A flat binder has an awkward job on this enzyme-like surface. The site mixes acidic and basic side chains at close quarters, so a charge that suits one spot is repelled a few residues away. Running through it is a loop rich in small residues, which offers backbone to pair with but few side chains to grip. A good binder has to line up a strand along that loop, match each charge with its opposite, and find whatever greasy surface lies at the edges.

The target is norphogenetic protein from Enterobacterales, possibly one domain of it: MKQIAVCASGPSLTKEDCVLISDAGIPLITVNSSWSAAPQCRYIYAGDLDWWDKYHAQISSAAERWTCNERAASRYGLRLFDTDTSGTFNSGQRAILFAMHLGAEKIILLGYDCSVTNGLHWHGAHDGISNPTPDNVRRWHNEFARIADSKPGARIVNCSRQTSLTCFTRASLEDVIREIHETDIH

The binder is a 65-residue minibinder, and the first parent sequence is: RKRIDYDNFNDLYSYHLGLNDKGEFVIQVRPKKDGKPSKEPYTEIKAKTEDELEDKLEEYVEKQQ

Folding the sequences together gives this model.
Amino acid sequence: MKQIAVCASGPSLTKEDCVLISDAGIPLITVNSSWSAAPQCRYIYAGDLDWWDKYHAQISSAAERWTCNERAASRYGLRLFDTDTSGTFNSGQRAILFAMHLGAEKIILLGYDCSVTNGLHWHGAHDGISNPTPDNVRRWHNEFARIADSKPGARIVNCSRQTSLTCFTRASLEDVIREIHETDIH
Amino acid sequence: RKRIDYDNFNDLYSYHLGLNDKGEFVIQVRPKKDGKPSKEPYTEIKAKTEDELEDKLEEYVEKQQ
Repeated sequence: MKQIAVCASGPSLTKEDCVLISDAGIPLITVNSSWSAAPQCRYIYAGDLDWWDKYHAQISSAAERWTCNERAASRYGLRLFDTDTSGTFNSGQRAILFAMHLGAEKIILLGYDCSVTNGLHWHGAHDGISNPTPDNVRRWHNEFARIADSKPGARIVNCSRQTSLTCFTRASLEDVIREIHETDIH
Repeated sequence: RKRIDYDNFNDLYSYHLGLNDKGEFVIQVRPKKDGKPSKEPYTEIKAKTEDELEDKLEEYVEKQQ
């Protein structure tokens, strides 16, 4: 079974969780600035041209760099993934779709807190990143629910240490890694 | 107030709408060709409010005609 992990910038994301993923040999996609928690990640995914303009030169990771933004891809030599489906999106949602594109049969989520209660990002309030508003959180929940409602072939498991998302199965990261290891023995 | 008819808009255009880290609306839009997104680059439009976004989208649609 092919597993891919995706980490977003929710305040519950830790470097230790990213190390657990890497130690298990699971490829990791980082979303936006979460690459700094896991510079050994395999993929960096960011959808916004403005994000790439601001942060491209600061990235010290050897990860493959992917986007849905054709101008950013041309400007910075990034690889492209986008979907034919129109609608509303966020970069964390796009990264889940990207994991499916890579052929993941199981997708492990970290840092998908999606809550107003802990408004701090993993790196704090630096770089103009705003605390989420209730409207932002509502939009995120709708965007993620659209993935779950599509009944995807991949199993999506939310292993975020804190999360308000209800649309994906929740499990502890340690249990999911143990389950994968036991399955690989067979 | 003039509002975009999203059923008609969805028939003619492919779009991806989101919020950036400053809370601004960002939409990537391009015409459909043969029912699929065209191969042309997206036009990227930014707006601080939904009303501004719709105004700019109406201008974009008018330019495509």

Everything here, structures and outcomes alike, is computed by a prediction model; no experiment has tested it.

In the starting model, binder strand 1 runs along target loop 82–89. Y15 and L17 pair with it through their backbones, and H16 reaches D82, R94 and the loop's backbone. Around this core, binder R30 faces target E70, K46 faces D50, and E50 faces R139.

## L to W at position 17

The modelled interface deteriorates. In the parent sequence, L17 sits mid-strand, its backbone hydrogen-bonded to target G87 and F89 and its side chain resting on T88. With W17 the model no longer places the binder confidently, so there are no new contacts to compare. Tryptophan's extra bulk is a likely cause, since the strand lies close to the loop here.

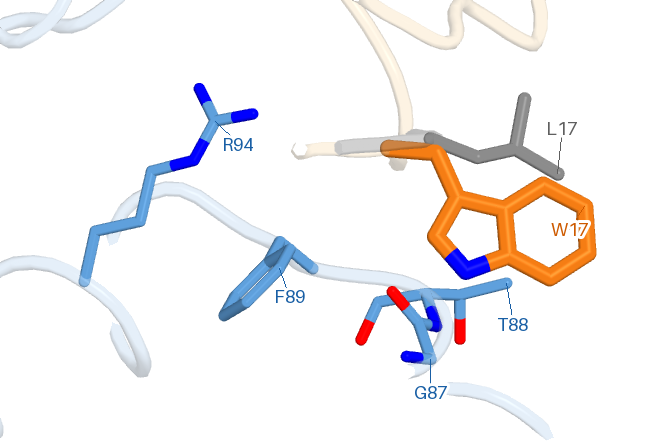
L17W in close-up, with the old side chain gray, the new one orange and target residues G87, T88, F89 and R94 blue. Dashes in these pictures mark polar contacts in a single prediction; the text goes by what most predictions agree on, which may be fewer bonds.

## L to F at position 17

This smaller aromatic also makes the modelled interface deteriorate. The parent sequence still has L17, with the same backbone pairing and the same contact with T88. F17 again leaves the binder without a reliable placement. Like tryptophan, phenylalanine is bulkier than leucine, so size remains the simplest inference.

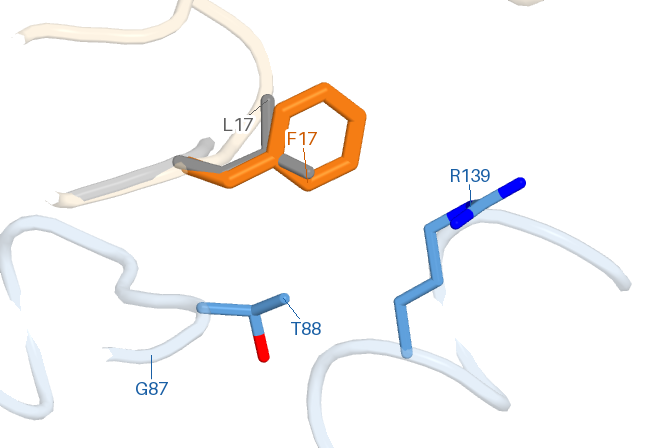
L17F in close-up, laid onto the earlier design's pose, with target residues G87, T88 and R139.

## F to E at position 25

Here the modelled interface improves, and E25 is carried forward. F25, on strand 2, lies against target R139, offering a ring to a charged side chain. E25 forms a salt bridge with that same arginine. Opposite charges probably suit this spot better than a greasy surface does.

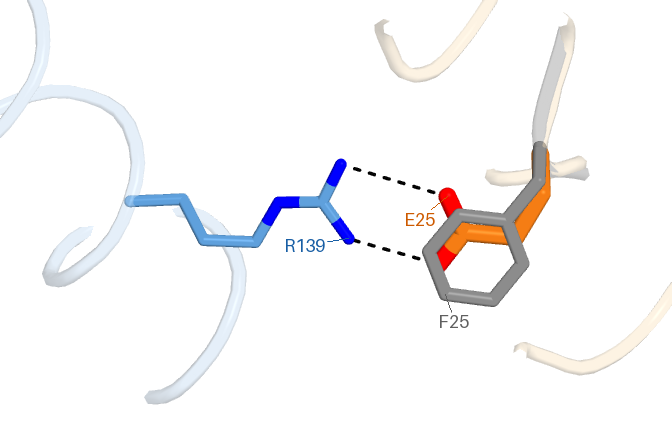
F25E in close-up, with target residue R139.

## H to S at position 16

The modelled interface deteriorates badly. H16 is a hub of the parent sequence: its side chain hydrogen-bonds to D82 and to the backbone of T83 and T85, and it packs against F89 and R94. S16 yields no trustworthy placement. Serine is polar but small, and probably cannot span so many partners.

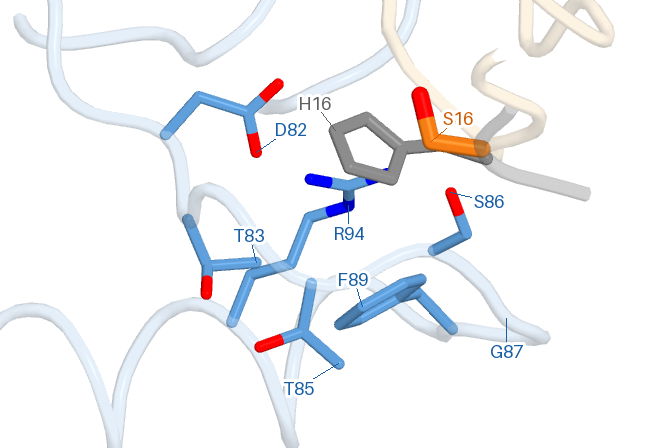
H16S in close-up, laid onto the earlier design's pose, with target residues D82, T83, T85, S86, G87, F89 and R94.

## E to P at position 44

Again there is a large deterioration in the modelled interface. E44, on strand 3, hydrogen-bonds to target N69 in the parent sequence. Proline cannot make that side-chain bond and tends to disrupt strands, so either loss could matter. The binder's position is no longer predicted with confidence.

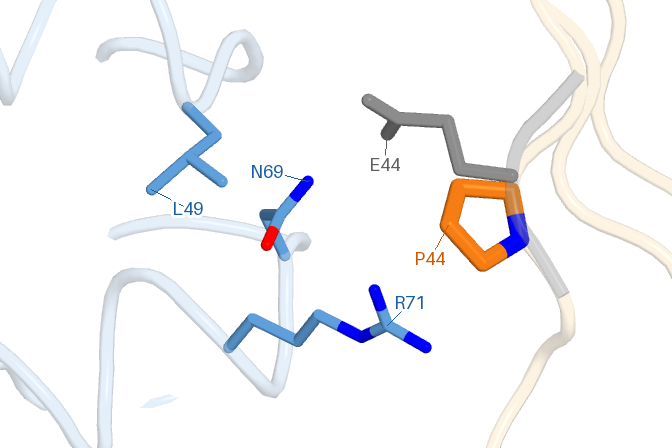
E44P in close-up, with target residues L49, N69 and R71.

## R to M at position 30

The modelled interface deteriorates with this edit. R30, on strand 2, forms a salt bridge with target E70. Methionine is long too but carries no charge, so it leaves the glutamate unanswered, which may be why the predicted placement becomes unreliable.

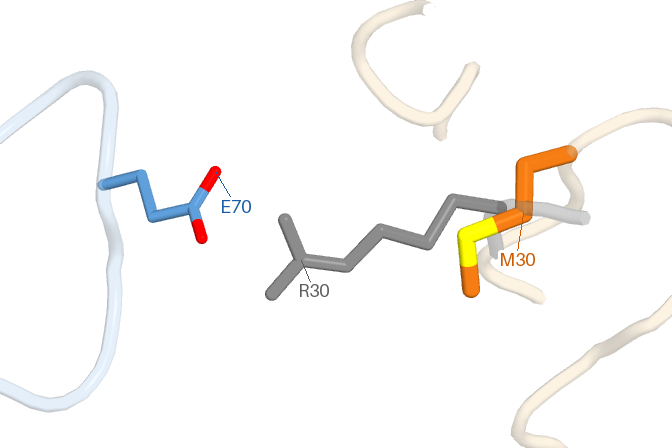
R30M in close-up, with target residue E70.

## H to Y at position 16

The modelled interface suffers another large deterioration. The parent sequence still relies on H16 for its bonds to D82, T83 and T85 and its packing on F89 and R94. Tyrosine is aromatic and can hydrogen-bond, yet the model finds no dependable placement for it. It is larger than histidine, and the pocket probably has no room to spare.

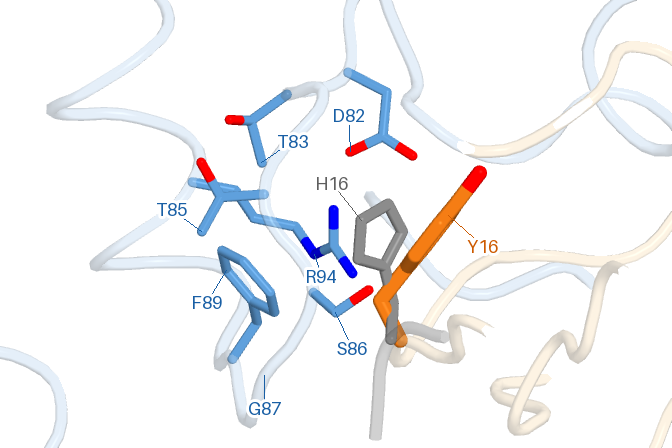
H16Y in close-up, laid onto the earlier design's pose, with target residues D82, T83, T85, S86, G87, F89 and R94.

## S to T at position 14

With T14 the modelled interface improves, and the edit joins E25 in the parent sequence. S14, at the start of strand 1, makes only marginal contact with target S86; T14 touches D84 as well, just as lightly. The larger changes are elsewhere: binder N10 now hydrogen-bonds to S86, R30 adds a salt bridge with D84, and P37 packs on D84, while H16 no longer packs on R94. The gain may therefore come from a small shift of the binder, not from the new methyl group itself.

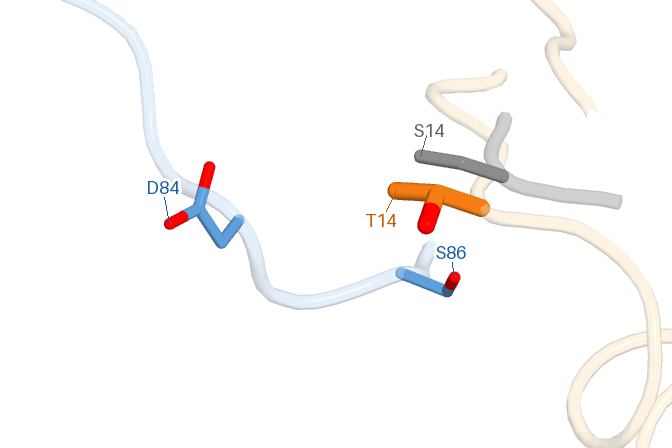
S14T in close-up, with target residues D84 and S86.

## D to Y at position 21

The modelled interface improves once more, and Y21 is carried forward with E25 and T14. D21 sits in a loop beside target D48, a like charge, though it also packs on I129 and pairs with S130 through its backbone. Y21 gives up the S130 pairing, gains a backbone hydrogen bond to D48, and spreads over D50, W51, K54, Y55 and I129. Removing a repulsion and covering aromatic surface both plausibly help.

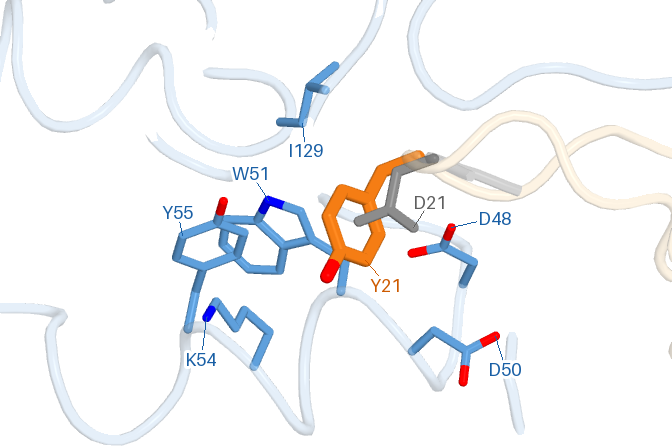
D21Y in close-up, with target residues D48, D50, W51, K54, Y55 and I129.

## E to F at position 24

The modelled interface stays about the same, and E24 is kept. On strand 2, E24 lies near target D50, an unfavorable pairing of like charges. F24 removes that clash but finds no lasting contact of its own. Nearby, H16 loses its hydrogen bond to R94, and Y21 trades packing on K54 for packing on D48. Relief and loss may simply cancel.

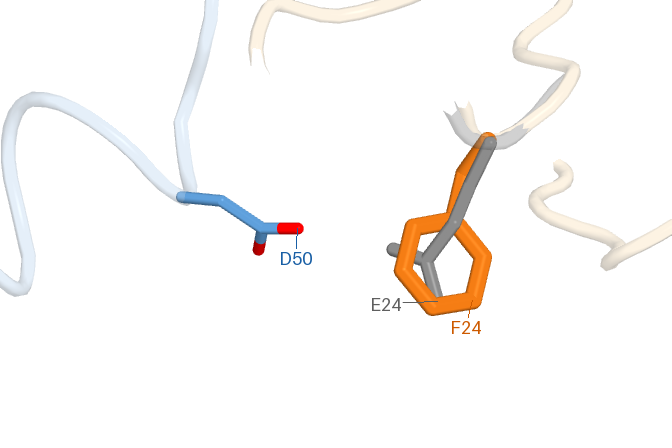
E24F in close-up, with target residue D50.

## E to D at position 24

This shorter acid leaves the modelled interface essentially unchanged, so the parent sequence stands. D24 keeps the negative charge near D50, just as E24 does. The only other difference is Y21 again exchanging K54 for D48. With the charge preserved, little change is unsurprising.

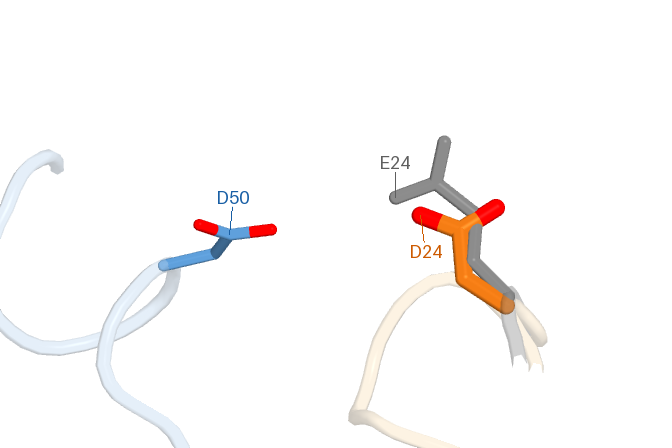
E24D in close-up, with target residue D50.

## Y to F at position 21

No real change follows in the modelled interface, and Y21 stays. F21 keeps the backbone hydrogen bond to D48 and the packing on D50, W51, K54 and Y55, swapping I129 for N118. The two side chains differ only by a hydroxyl, so the ring appears to do most of the work.

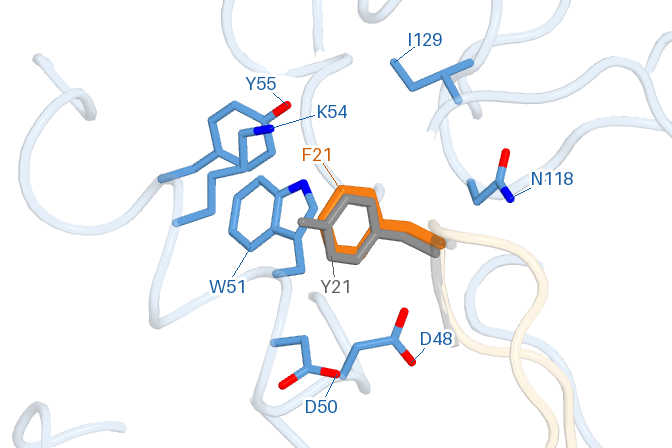
Y21F in close-up, with target residues D48, D50, W51, K54, Y55, N118 and I129.

## P to R at position 37

The modelled interface holds level, and P37 is retained. P37 is a loop residue packed on target D84. R37 looks richer, with salt bridges to D82 and D84 and a hydrogen bond to the backbone of T83. But H16 loses its bond to D82 and R30 its salt bridge with D84, while Y42 picks up contacts with N69 and R71. The new arginine probably competes for acids that are already engaged.

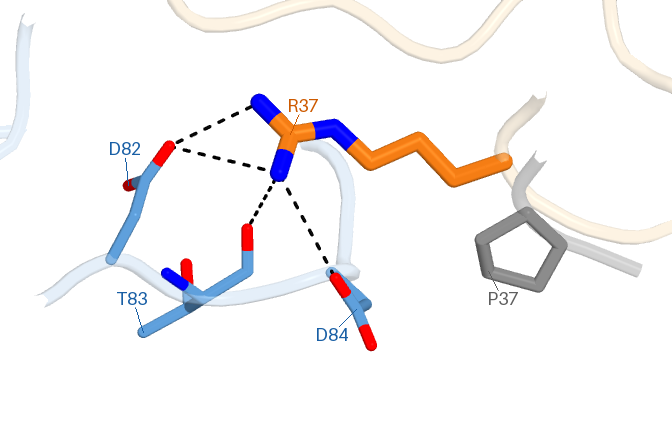
P37R in close-up, with target residues D82, T83 and D84.

## N to K at position 20

The modelled interface deteriorates sharply. N20, at the end of strand 1, packs on target D48 and hydrogen-bonds to D50. K20 retains only a backbone hydrogen bond to D48; Y21 loses its own bond to D48, and H16 its bond to R94. A lysine beside two aspartates might be expected to help, so charge does not explain this result, and the lost contacts account for it only in part.

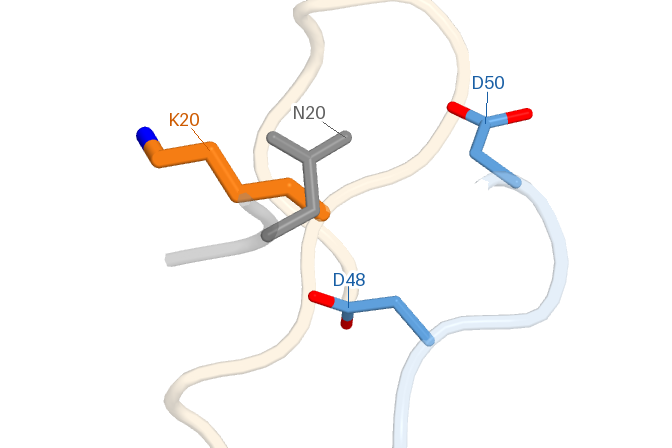
N20K in close-up, with target residues D48 and D50.

## L to Q at position 19

Little moves in the modelled interface, and L19 remains. On strand 1, L19 packs on target N136 and R139. Q19 still packs on R139 and hydrogen-bonds to N136. Both neighbors are polar, so a polar side chain is plausibly as welcome as a greasy one.

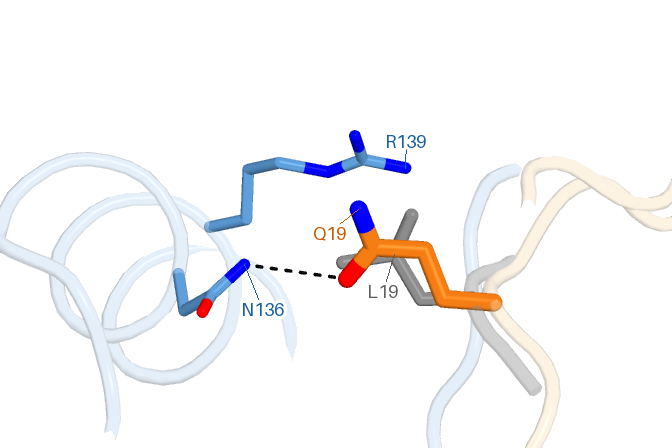
L19Q in close-up, with target residues N136 and R139.

## N to D at position 10

The modelled interface is about as good as before, and N10 is kept. N10, on helix 1, hydrogen-bonds to target S86, and D10 does the same while also packing on it. Serine is neutral, which may be why the added charge counts for little.

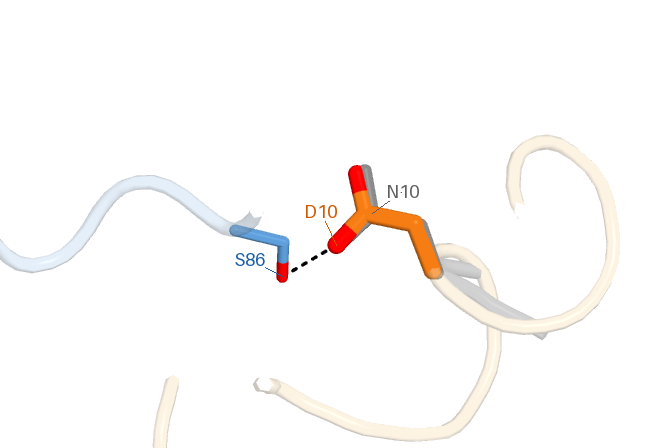
N10D in close-up, with target residue S86.

## Y to N at position 42

For the modelled interface this edit is neutral, and Y42 stays. Y42, in a loop, meets target E70 through a backbone hydrogen bond, which N42 keeps while adding one to R71. Meanwhile H16 loses its bond to R94 and R30 its salt bridge with D84. Since the backbone makes the main contact, the side chain probably matters less.

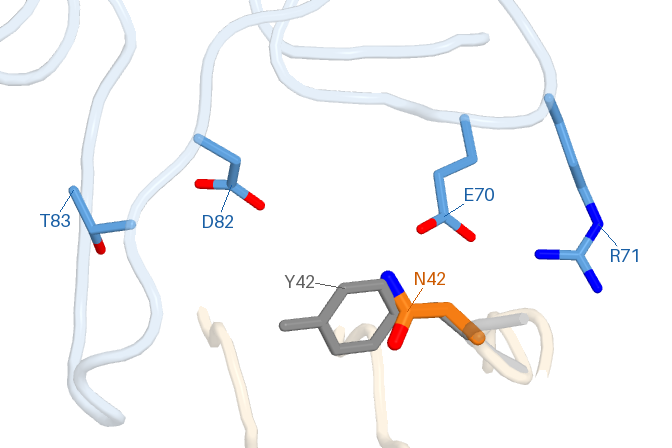
Y42N in close-up, with target residues E70, R71, D82 and T83.

## E to G at position 44

The modelled interface deteriorates greatly. E44 hydrogen-bonds to target N69, and glycine has no side chain to replace that bond. It also loosens a strand, and the model no longer settles on a confident placement.

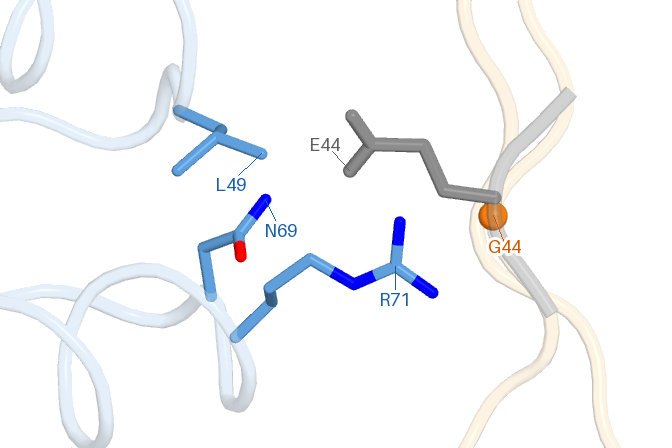
E44G in close-up, with target residues L49, N69 and R71.

## The best design and what the site wants

The overall best is the parent sequence carrying E25, T14 and Y21, whose predicted interface is far better than the starting design's: RKRIDYDNFNDLYTYHLGLNYKGEEVIQVRPKKDGKPSKEPYTEIKAKTEDELEDKLEEYVEKQQ

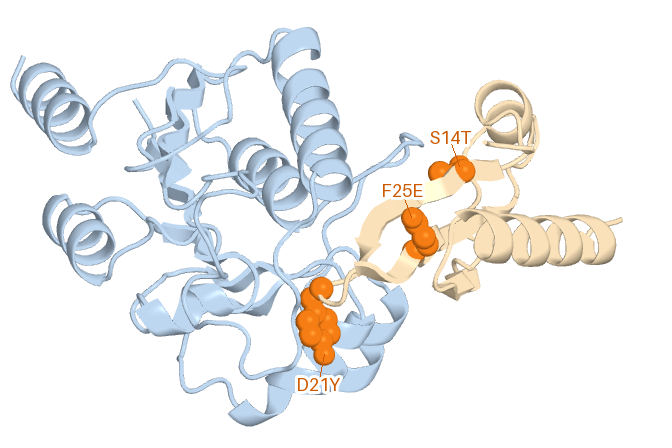
The whole final complex, target pale blue and binder pale orange, with the side chains that differ from the start as orange spheres.

The predictions favor a binder whose strand 1 follows target loop 82–89 closely. Position 17 wants leucine over the larger aromatics tried, and position 16 wants histidine, since neither a smaller nor a larger polar residue replaces it. Asparagine suits position 20, where lysine fails for reasons that stay partly unclear. Threonine is favored at 14, though its benefit seems indirect.

Around that strand, charge should be matched: an acid at 25 for R139, and arginine at 30 for E70. Position 44 needs its glutamate, and both proline and glycine should be avoided there. At 21, a broad aromatic over W51 and Y55 is preferred to an acid beside D48, with or without the hydroxyl. Positions 10, 19, 24, 37 and 42 tolerate the edits tried, so they are freer to vary, but a new contact there is no promise of a gain if it draws partners away from H16 or R30.